# Designing a nanobody against a bacterial death domain-containing protein

The target is a bacterial protein annotated as containing a death domain, and the sequence used here may be just one domain of it.

Target sequence: MPAVVVANEWVETARLFGDPENVITDALRNYSIEQCQQRINQAVAQITGYKQQYHCDYKHFHRAIQIDESFLTQIEAQNPLWEEDTMEWEYWLEEQQVWLNRLGDILRR

The binder is a nanobody, a single antibody domain with three variable loops (CDR1, CDR2 and CDR3) on a conserved framework. Both chains are numbered sequentially, with no antibody numbering scheme.

Starting nanobody: QVQLVETGGGLVQPGGSLRLSCTASGFTISDYIMTWYRQAPGKQRELVAVISPDSSFINYTDSVRGRFTISRDNTKNMVYLQMNSLKPEDTAVYYCNVAEKSSWGQGTQVTVSS

Folding the sequences together gives this model.
Amino acid sequence: MPAVVVANEWVETARLFGDPENVITDALRNYSIEQCQQRINQAVAQITGYKQQYHCDYKHFHRAIQIDESFLTQIEAQNPLWEEDTMEWEYWLEEQQVWLNRLGDILRR
Amino acid sequence: QVQLVETGGGLVQPGGSLRLSCTASGFTISDYIMTWYRQAPGKQRELVAVISPDSSFINYTDSVRGRFTISRDNTKNMVYLQMNSLKPEDTAVYYCNVAEKSSWGQGTQVTVSS
Repeated sequence: MPAVVVANEWVETARLFGDPENVITDALRNYSIEQCQQRINQAVAQITGYKQQYHCDYKHFHRAIQIDESFLTQIEAQNPLWEEDTMEWEYWLEEQQVWLNRLGDILRR
Repeated sequence: QVQLVETGGGLVQPGGSLRLSCTASGFTISDYIMTWYRQAPGKQRELVAVISPDSSFINYTDSVRGRFTISRDNTKNMVYLQMNSLKPEDTAVYYCNVAEKSSWGQGTQVTVSS
């Protein structure tokens, strides 16, 4: 298991605010929560963009392009890069889930 | 203009319950992750609960897990925090927030005291 050395001046700085181990642990926890939220927000923004572009959520879109020929014809005419968009839309849904799970793990600590 | 208004706080005895509401205006919450934070006097603001746009992901900080329930009503543009089994340690100003916004409302004061 890897260990990280914290420079003595940061330990002494943490001591100003309480027990150094608790202060450092709380600071890292808060930083990690913020980092997860930033990545979740990026994914949400991308997903929202695709929902607006295609006027539906991914579950409906994915099903409709397979079974609704008039929907697919319209999509092909108006969104020539729809196959690339499908892959990116799915990627961002997976990213959102990954970072939500990581945030949940941090929150349980 | 984005605004989040928290209501439902008050004074309650230990073991009591409160339901907080957050009303959003200037945007629709349906596409956003929504959060509750709290800040006790002299402490840093801490994340309490998080809920995804479709409510398929919900999580809590460990100190409130099993006692607090976050929920949302996208049709009313509202987020809720049901707080049960309240403890003095839950005393704080509670804020809702949309994940990437830095704007904070005034919050709602929750005081748990015997």

The site lies on helical stretches of the target, from R29 to K51 and from Q96 to R108. It mixes hydrophobic side chains, such as I40, L100, L103 and L107, with polar ones, such as Q37 and N41. All the structures and changes in binding described here come from computation, not from experiment.

Each variant is built from, and compared with, the best design so far, called the parent. Edits always refer to the binder.

## E100N

For the E100N variant, predicted binding to the target is essentially unchanged. The parent's CDR3 glutamate packs against target N41, whereas the shorter, neutral asparagine only grazes it. Binder N59 also loses its contact with target L107. The glutamate's charge and reach seem to contribute little, and the parent is kept.

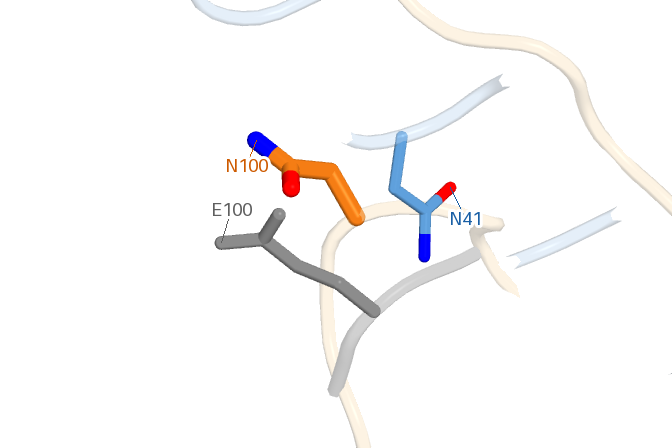
E100N near target N41, with the old side chain in gray, the new one in orange and the target in blue. Only one of the repeated predictions is pictured each time, with dashes for its possible hydrogen bonds; the text follows the consensus of the predictions, so the two can differ.

## I33Y and N59L

After I33Y and N59L, the nanobody is predicted to bind more loosely. In the parent, I33 of CDR1 rests on target I40, V44 and L100, while N59 of CDR2 lies against target G104 and L107. The variant cannot be placed reliably, so its contacts are unknown. Tyrosine may be too bulky for the space that isoleucine fills, but either edit could be responsible. Both are discarded.

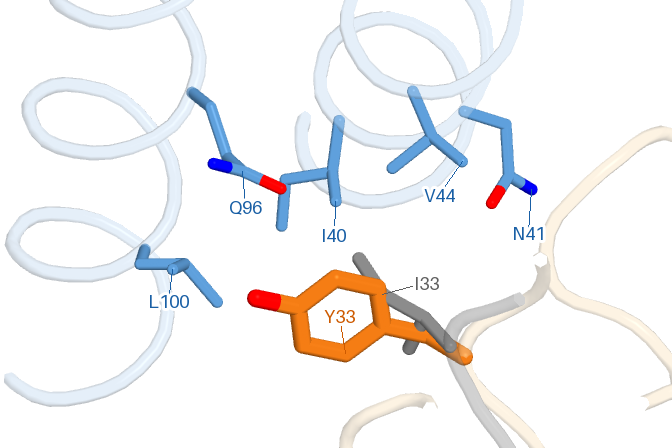
I33Y with target I40, N41, V44, Q96 and L100.

## P53V

The P53V variant's predicted grip is about the same as the parent's. Neither proline nor valine at this CDR2 position makes a persistent contact with the target. Replacing proline can relax a loop's backbone, but any such effect appears to matter little here. Proline stays.

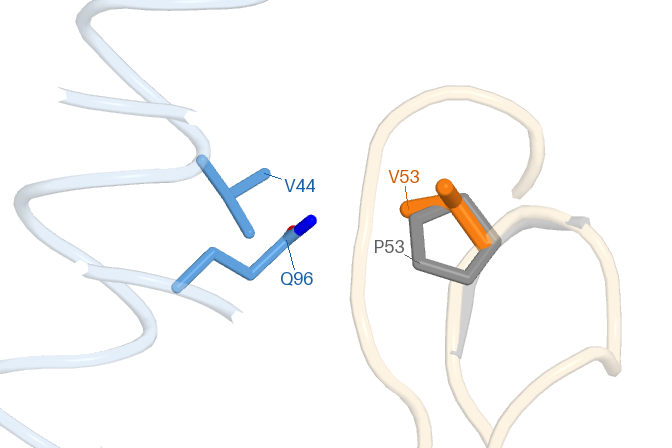
P53V with target V44 and Q96.

## V50M

With V50M, binding is predicted to worsen. The parent's valine, in CDR2, packs against target L103, and the methionine variant yields no trustworthy model of the complex. Both side chains are hydrophobic, which suggests a problem of shape: a long, flexible chain may not fit where a short, branched one does. Valine is retained.

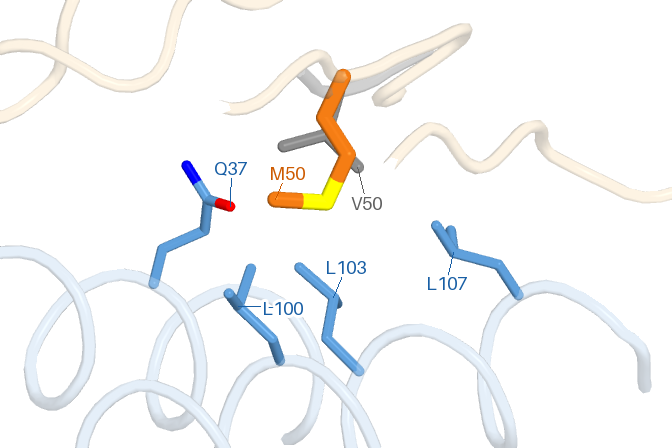
V50M with target Q37, L100, L103 and L107.

## N59A and E100G

The form carrying N59A and E100G is predicted to grip the target more tightly. Alanine at 59 only brushes target G104 and L107, on which asparagine packed. Glycine at 100 exchanges the glutamate's packing against target N41 for a backbone hydrogen bond to the same residue. Binder F57, already resting on target L100, now reaches target N101 as well.

Trimming side chains may let the loops settle against the helices, and glycine permits backbone angles that other residues resist. The share due to each edit is unknown, and both enter the new parent.

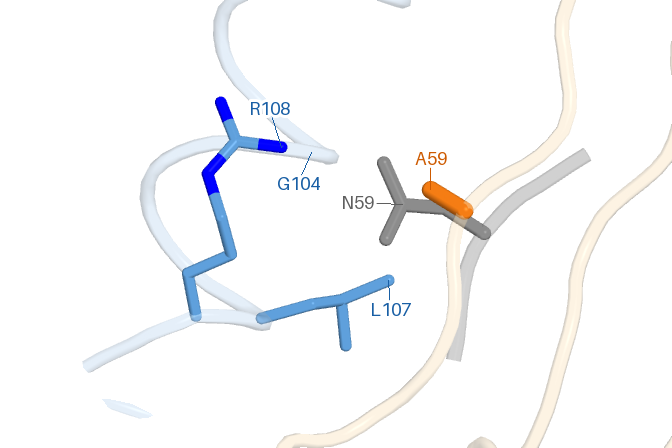
N59A with target G104, L107 and R108.

## A59R and G100S

For the variant with A59R and G100S, computed binding deteriorates sharply. No dependable pose emerges to replace the parent's, in which A59 lightly touches target G104 and L107 and G100 bonds to target N41. Arginine would bring bulk and positive charge near target R108, while serine could restrict the CDR3 backbone. These explanations cannot be separated, and neither edit is kept.

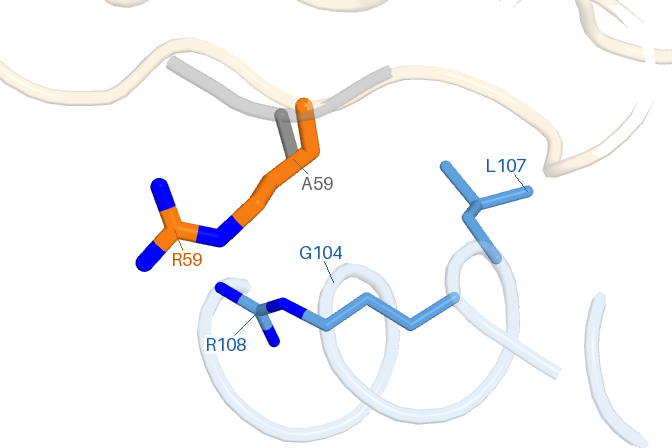
A59R with target G104, L107 and R108.

## I33R and F57I

After I33R and F57I, the nanobody is expected to bind less well. In the parent, I33 contacts target V44, Q96 and L100, and F57 covers target L100 and N101. The variant docks differently: R33 forms a salt bridge with target E88 and lies against Y91 and W92, while I57 meets target Y91, E94, E95 and V98.

Changing both residues that cover target L100 may remove an anchor for the original pose. A new salt bridge need not mean a better interface, and the parent stands.

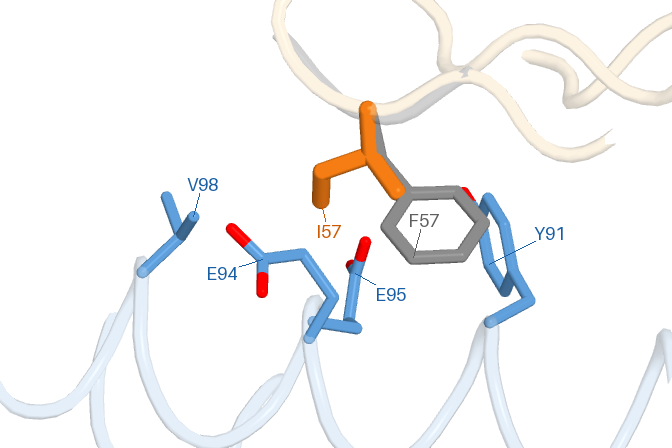
F57I with target Y91, E94, E95 and V98, showing the old binder overlaid on the new pose.

## Y32V and A99L

With Y32V and A99L, the predicted grip is tighter than before. In CDR1, valine gives up the tyrosine's contact with target V44. In CDR3, alanine had only skimmed target N41 and V44, whereas leucine packs against target Q37 and I40. The backbone hydrogen bond from binder G100 to target N41 is lost.

Leucine plausibly fills space that alanine leaves empty, although this pair does not isolate its effect. Both edits are carried forward.

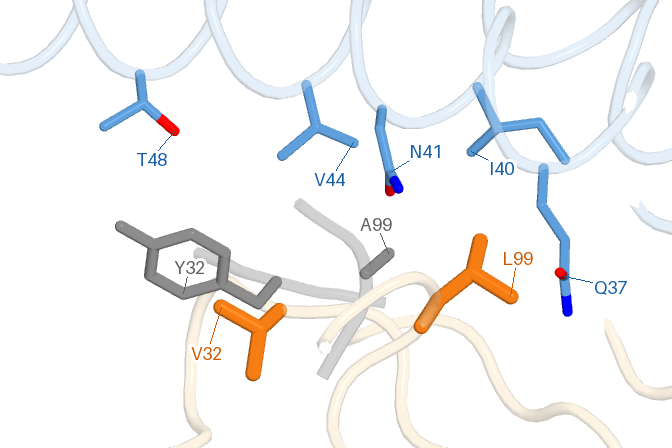
A99L and Y32V with target Q37, I40, N41, V44 and T48.

## V50E and F57L

V50E and F57L together make predicted binding much worse. The parent's V50 sits at the edge of contact with target L100, L103 and L107, and its F57 packs on target L100 and N101. The variant has no reliable pose. A carboxylate among leucines would shed water without finding a polar partner, and leucine at 57 offers less surface than the aromatic ring. Either could be costly, and both edits are dropped.

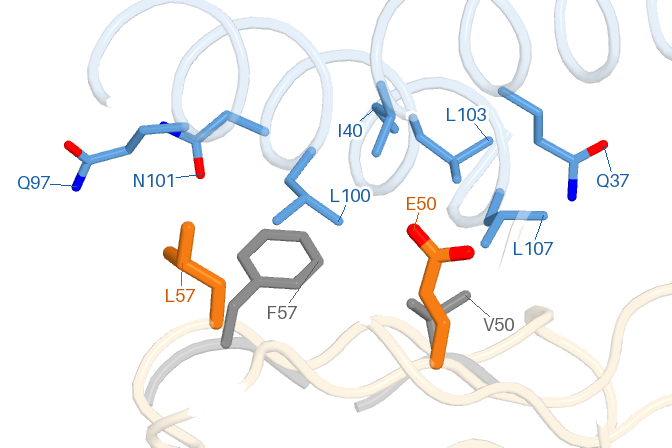
F57L and V50E with target Q37, I40, Q97, L100, N101, L103 and L107.

## D31E and F57M

The form carrying D31E and F57M is expected to grip far less tightly. Glutamate at 31, in CDR1, preserves the aspartate's salt bridge to target K51 and adds packing against it. Methionine at 57 still meets target L100, but touches target Q97 in place of N101.

Since the salt bridge survives, suspicion falls on losing phenylalanine's flat, rigid ring, though the contacts alone do not explain so large a drop. The parent is unchanged.

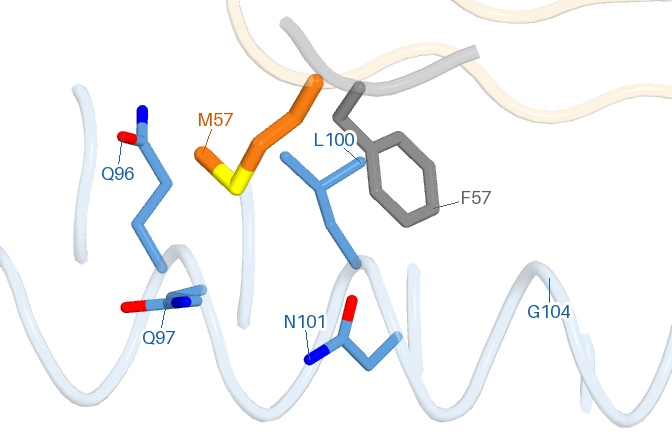
F57M with target Q96, Q97, L100, N101 and G104.

## V32Y and G100E

For the variant with V32Y and G100E, predicted binding stays much as it was. Both edits restore starting residues. Neither valine nor tyrosine at 32 holds a lasting contact here, and glutamate at 100 packs on target N41, which glycine only grazes.

Unless the two effects cancel, these positions are tolerant, hinting that N59A and A99L mattered more in their respective pairs. The parent keeps V32 and G100.

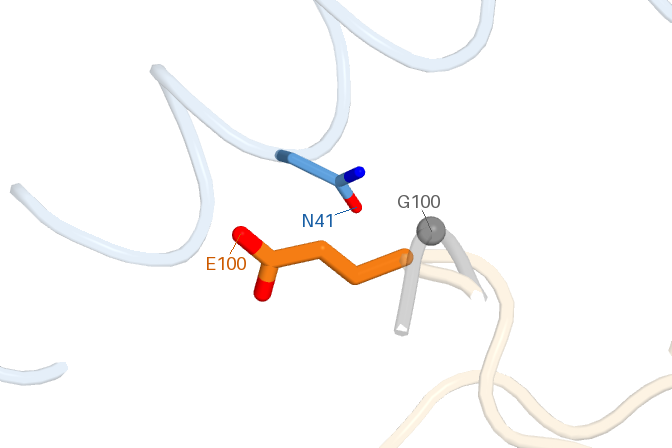
G100E beside target N41.

## F57G and G100D

After F57G and G100D, the nanobody is predicted to bind much more loosely. Glycine at 57 scarcely reaches target L100 and loses target N101, while aspartate at 100, like glycine, only brushes target N41. Binder I33 shifts from target L100 to I40, and L99 gains contact with target N41. Framework T61 loses its hydrogen bond to target R29.

An acidic residue at 100 was tolerated in the preceding variant, so uncovering target L100 is the likelier cause. Neither edit is adopted.

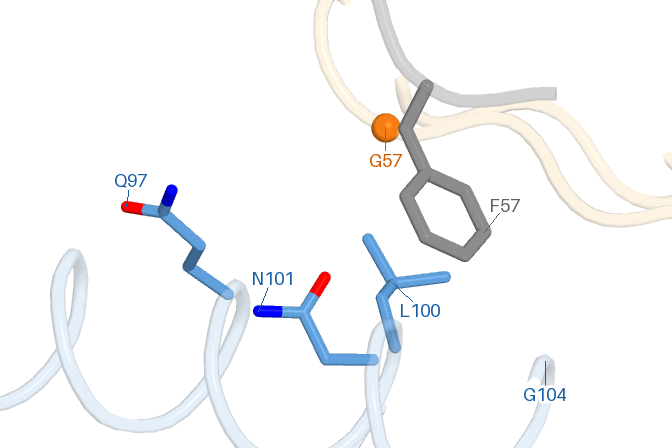
F57G with target Q97, L100, N101 and G104.

## D31L and I33D

With D31L and I33D, the modelled grip is far looser than before. Leucine at 31 packs against target K51 but cannot form the aspartate's salt bridge. Aspartate at 33 gains a hydrogen bond to target Q96 while staying against target L100, where isoleucine sat.

The pair thus removes a charge from beside a lysine and places one beside a leucine. The new hydrogen bond apparently cannot pay for these mismatches, and the parent is kept.

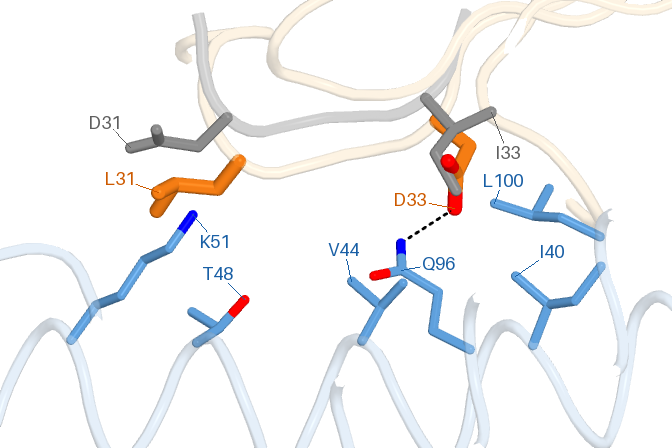
I33D and D31L with target I40, V44, T48, K51, Q96 and L100.

## L99Y

With L99Y, binding is predicted to improve. Tyrosine keeps the leucine's packing on target Q37 and I40, extends it to target N41, and adds a hydrogen bond to Q37. Binder G100 regains its backbone bond to target N41, although framework D62 loses its packing on target R108.

This single edit suggests that the amides of target Q37 and N41 reward a side chain that can hydrogen-bond as well as pack. Y99 joins the parent.

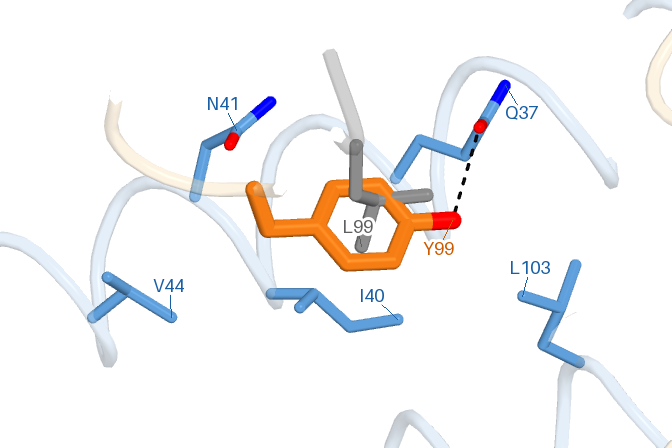
L99Y with target Q37, I40, N41, V44 and L103.

## I33M

The I33M form is predicted to grip the target much less tightly. Methionine keeps the isoleucine's contact with target L100 but loses Q96, and the changes spread. Binder L47 leaves target L103, F57 leaves target N101, and Y99 loses its hydrogen bond to target Q37. New packing of binder D62 on target R108 and Y99 on target L103 seems poor compensation.

Hydrophobicity alone appears insufficient at 33, where isoleucine's compact, branched shape may help seat the whole interface. Isoleucine stays.

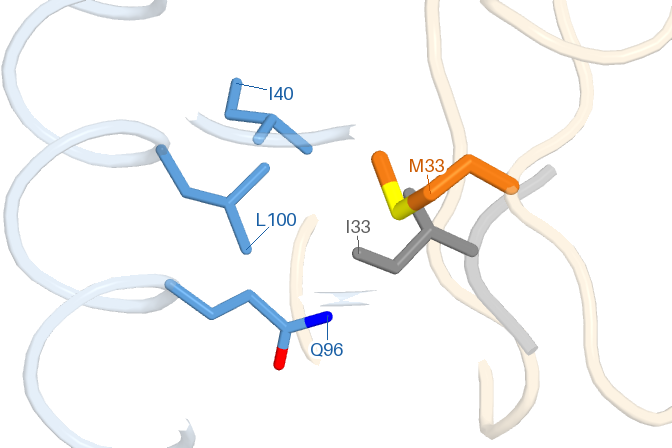
I33M with target I40, Q96 and L100.

## I58T and Y99N

For the variant with I58T and Y99N, computed binding improves. Position 58, in CDR2, makes no sustained contact with either side chain. Asparagine at 99 gives up the tyrosine's packing on target I40, but packs on and hydrogen-bonds to both target Q37 and N41. Its backbone also bonds to N41, as that of binder G100 lets go. Binder I33 trades target Q96 for I40, V50 packs on target L103, and K101 reaches target N41.

An amide both donates and accepts hydrogen bonds, making asparagine a natural partner for these target residues. That probably explains the gain, though an indirect effect of I58T cannot be excluded. Both edits are kept.

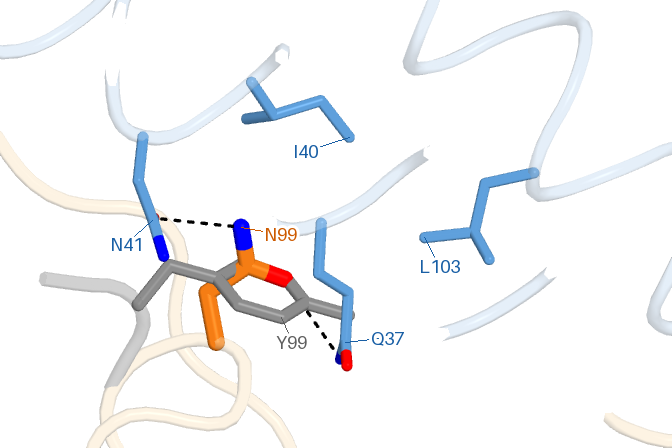
Y99N with target Q37, I40, N41 and L103, showing the old binder overlaid on the new pose.

## What the target asks of a binder

This last variant is the best design overall. It differs from the start by Y32V, I58T, N59A, A99N and E100G, has a confidently modelled interface, and is predicted to bind far better.

Final nanobody: QVQLVETGGGLVQPGGSLRLSCTASGFTISDVIMTWYRQAPGKQRELVAVISPDSSFTAYTDSVRGRFTISRDNTKNMVYLQMNSLKPEDTAVYYCNVNGKSSWGQGTQVTVSS

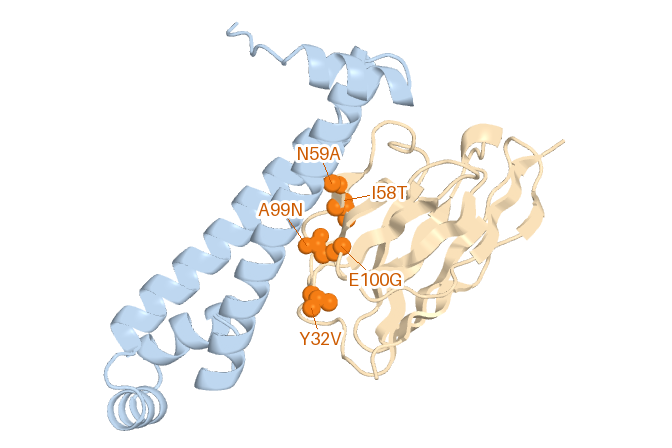
The final complex, with the target in pale blue, the binder in pale orange and the side chains that differ from the start as orange spheres.

The predictions favor closely fitted hydrophobic residues over target I40, L100 and L103: isoleucine at binder position 33, valine at 50 and phenylalanine at 57. Every variant that alters one of them fares worse, though F57 is only ever changed alongside another residue. Against target Q37 and N41, they favor a side chain at 99 that both packs and hydrogen-bonds, with asparagine in the best design. More tentatively, they favor a small residue at 59 and aspartate at 31 to pair with target K51. Positions 32, 53 and 100 appear more forgiving.

The framework completes the modelled interface. Binder Y37, Q44, T61 and D62 hydrogen-bond to target Q37, N30, R29 and L107, respectively, and binder L47 rests on target L103 and L107. Binder R65 packs on target R108 despite their like charges. None of these binder residues is edited, so their importance is untested.

The predictions weigh against placing charges beside the target's leucines, removing the aromatic ring at 57, and exchanging the branched residues at 33 and 50 for longer ones, even when these are hydrophobic.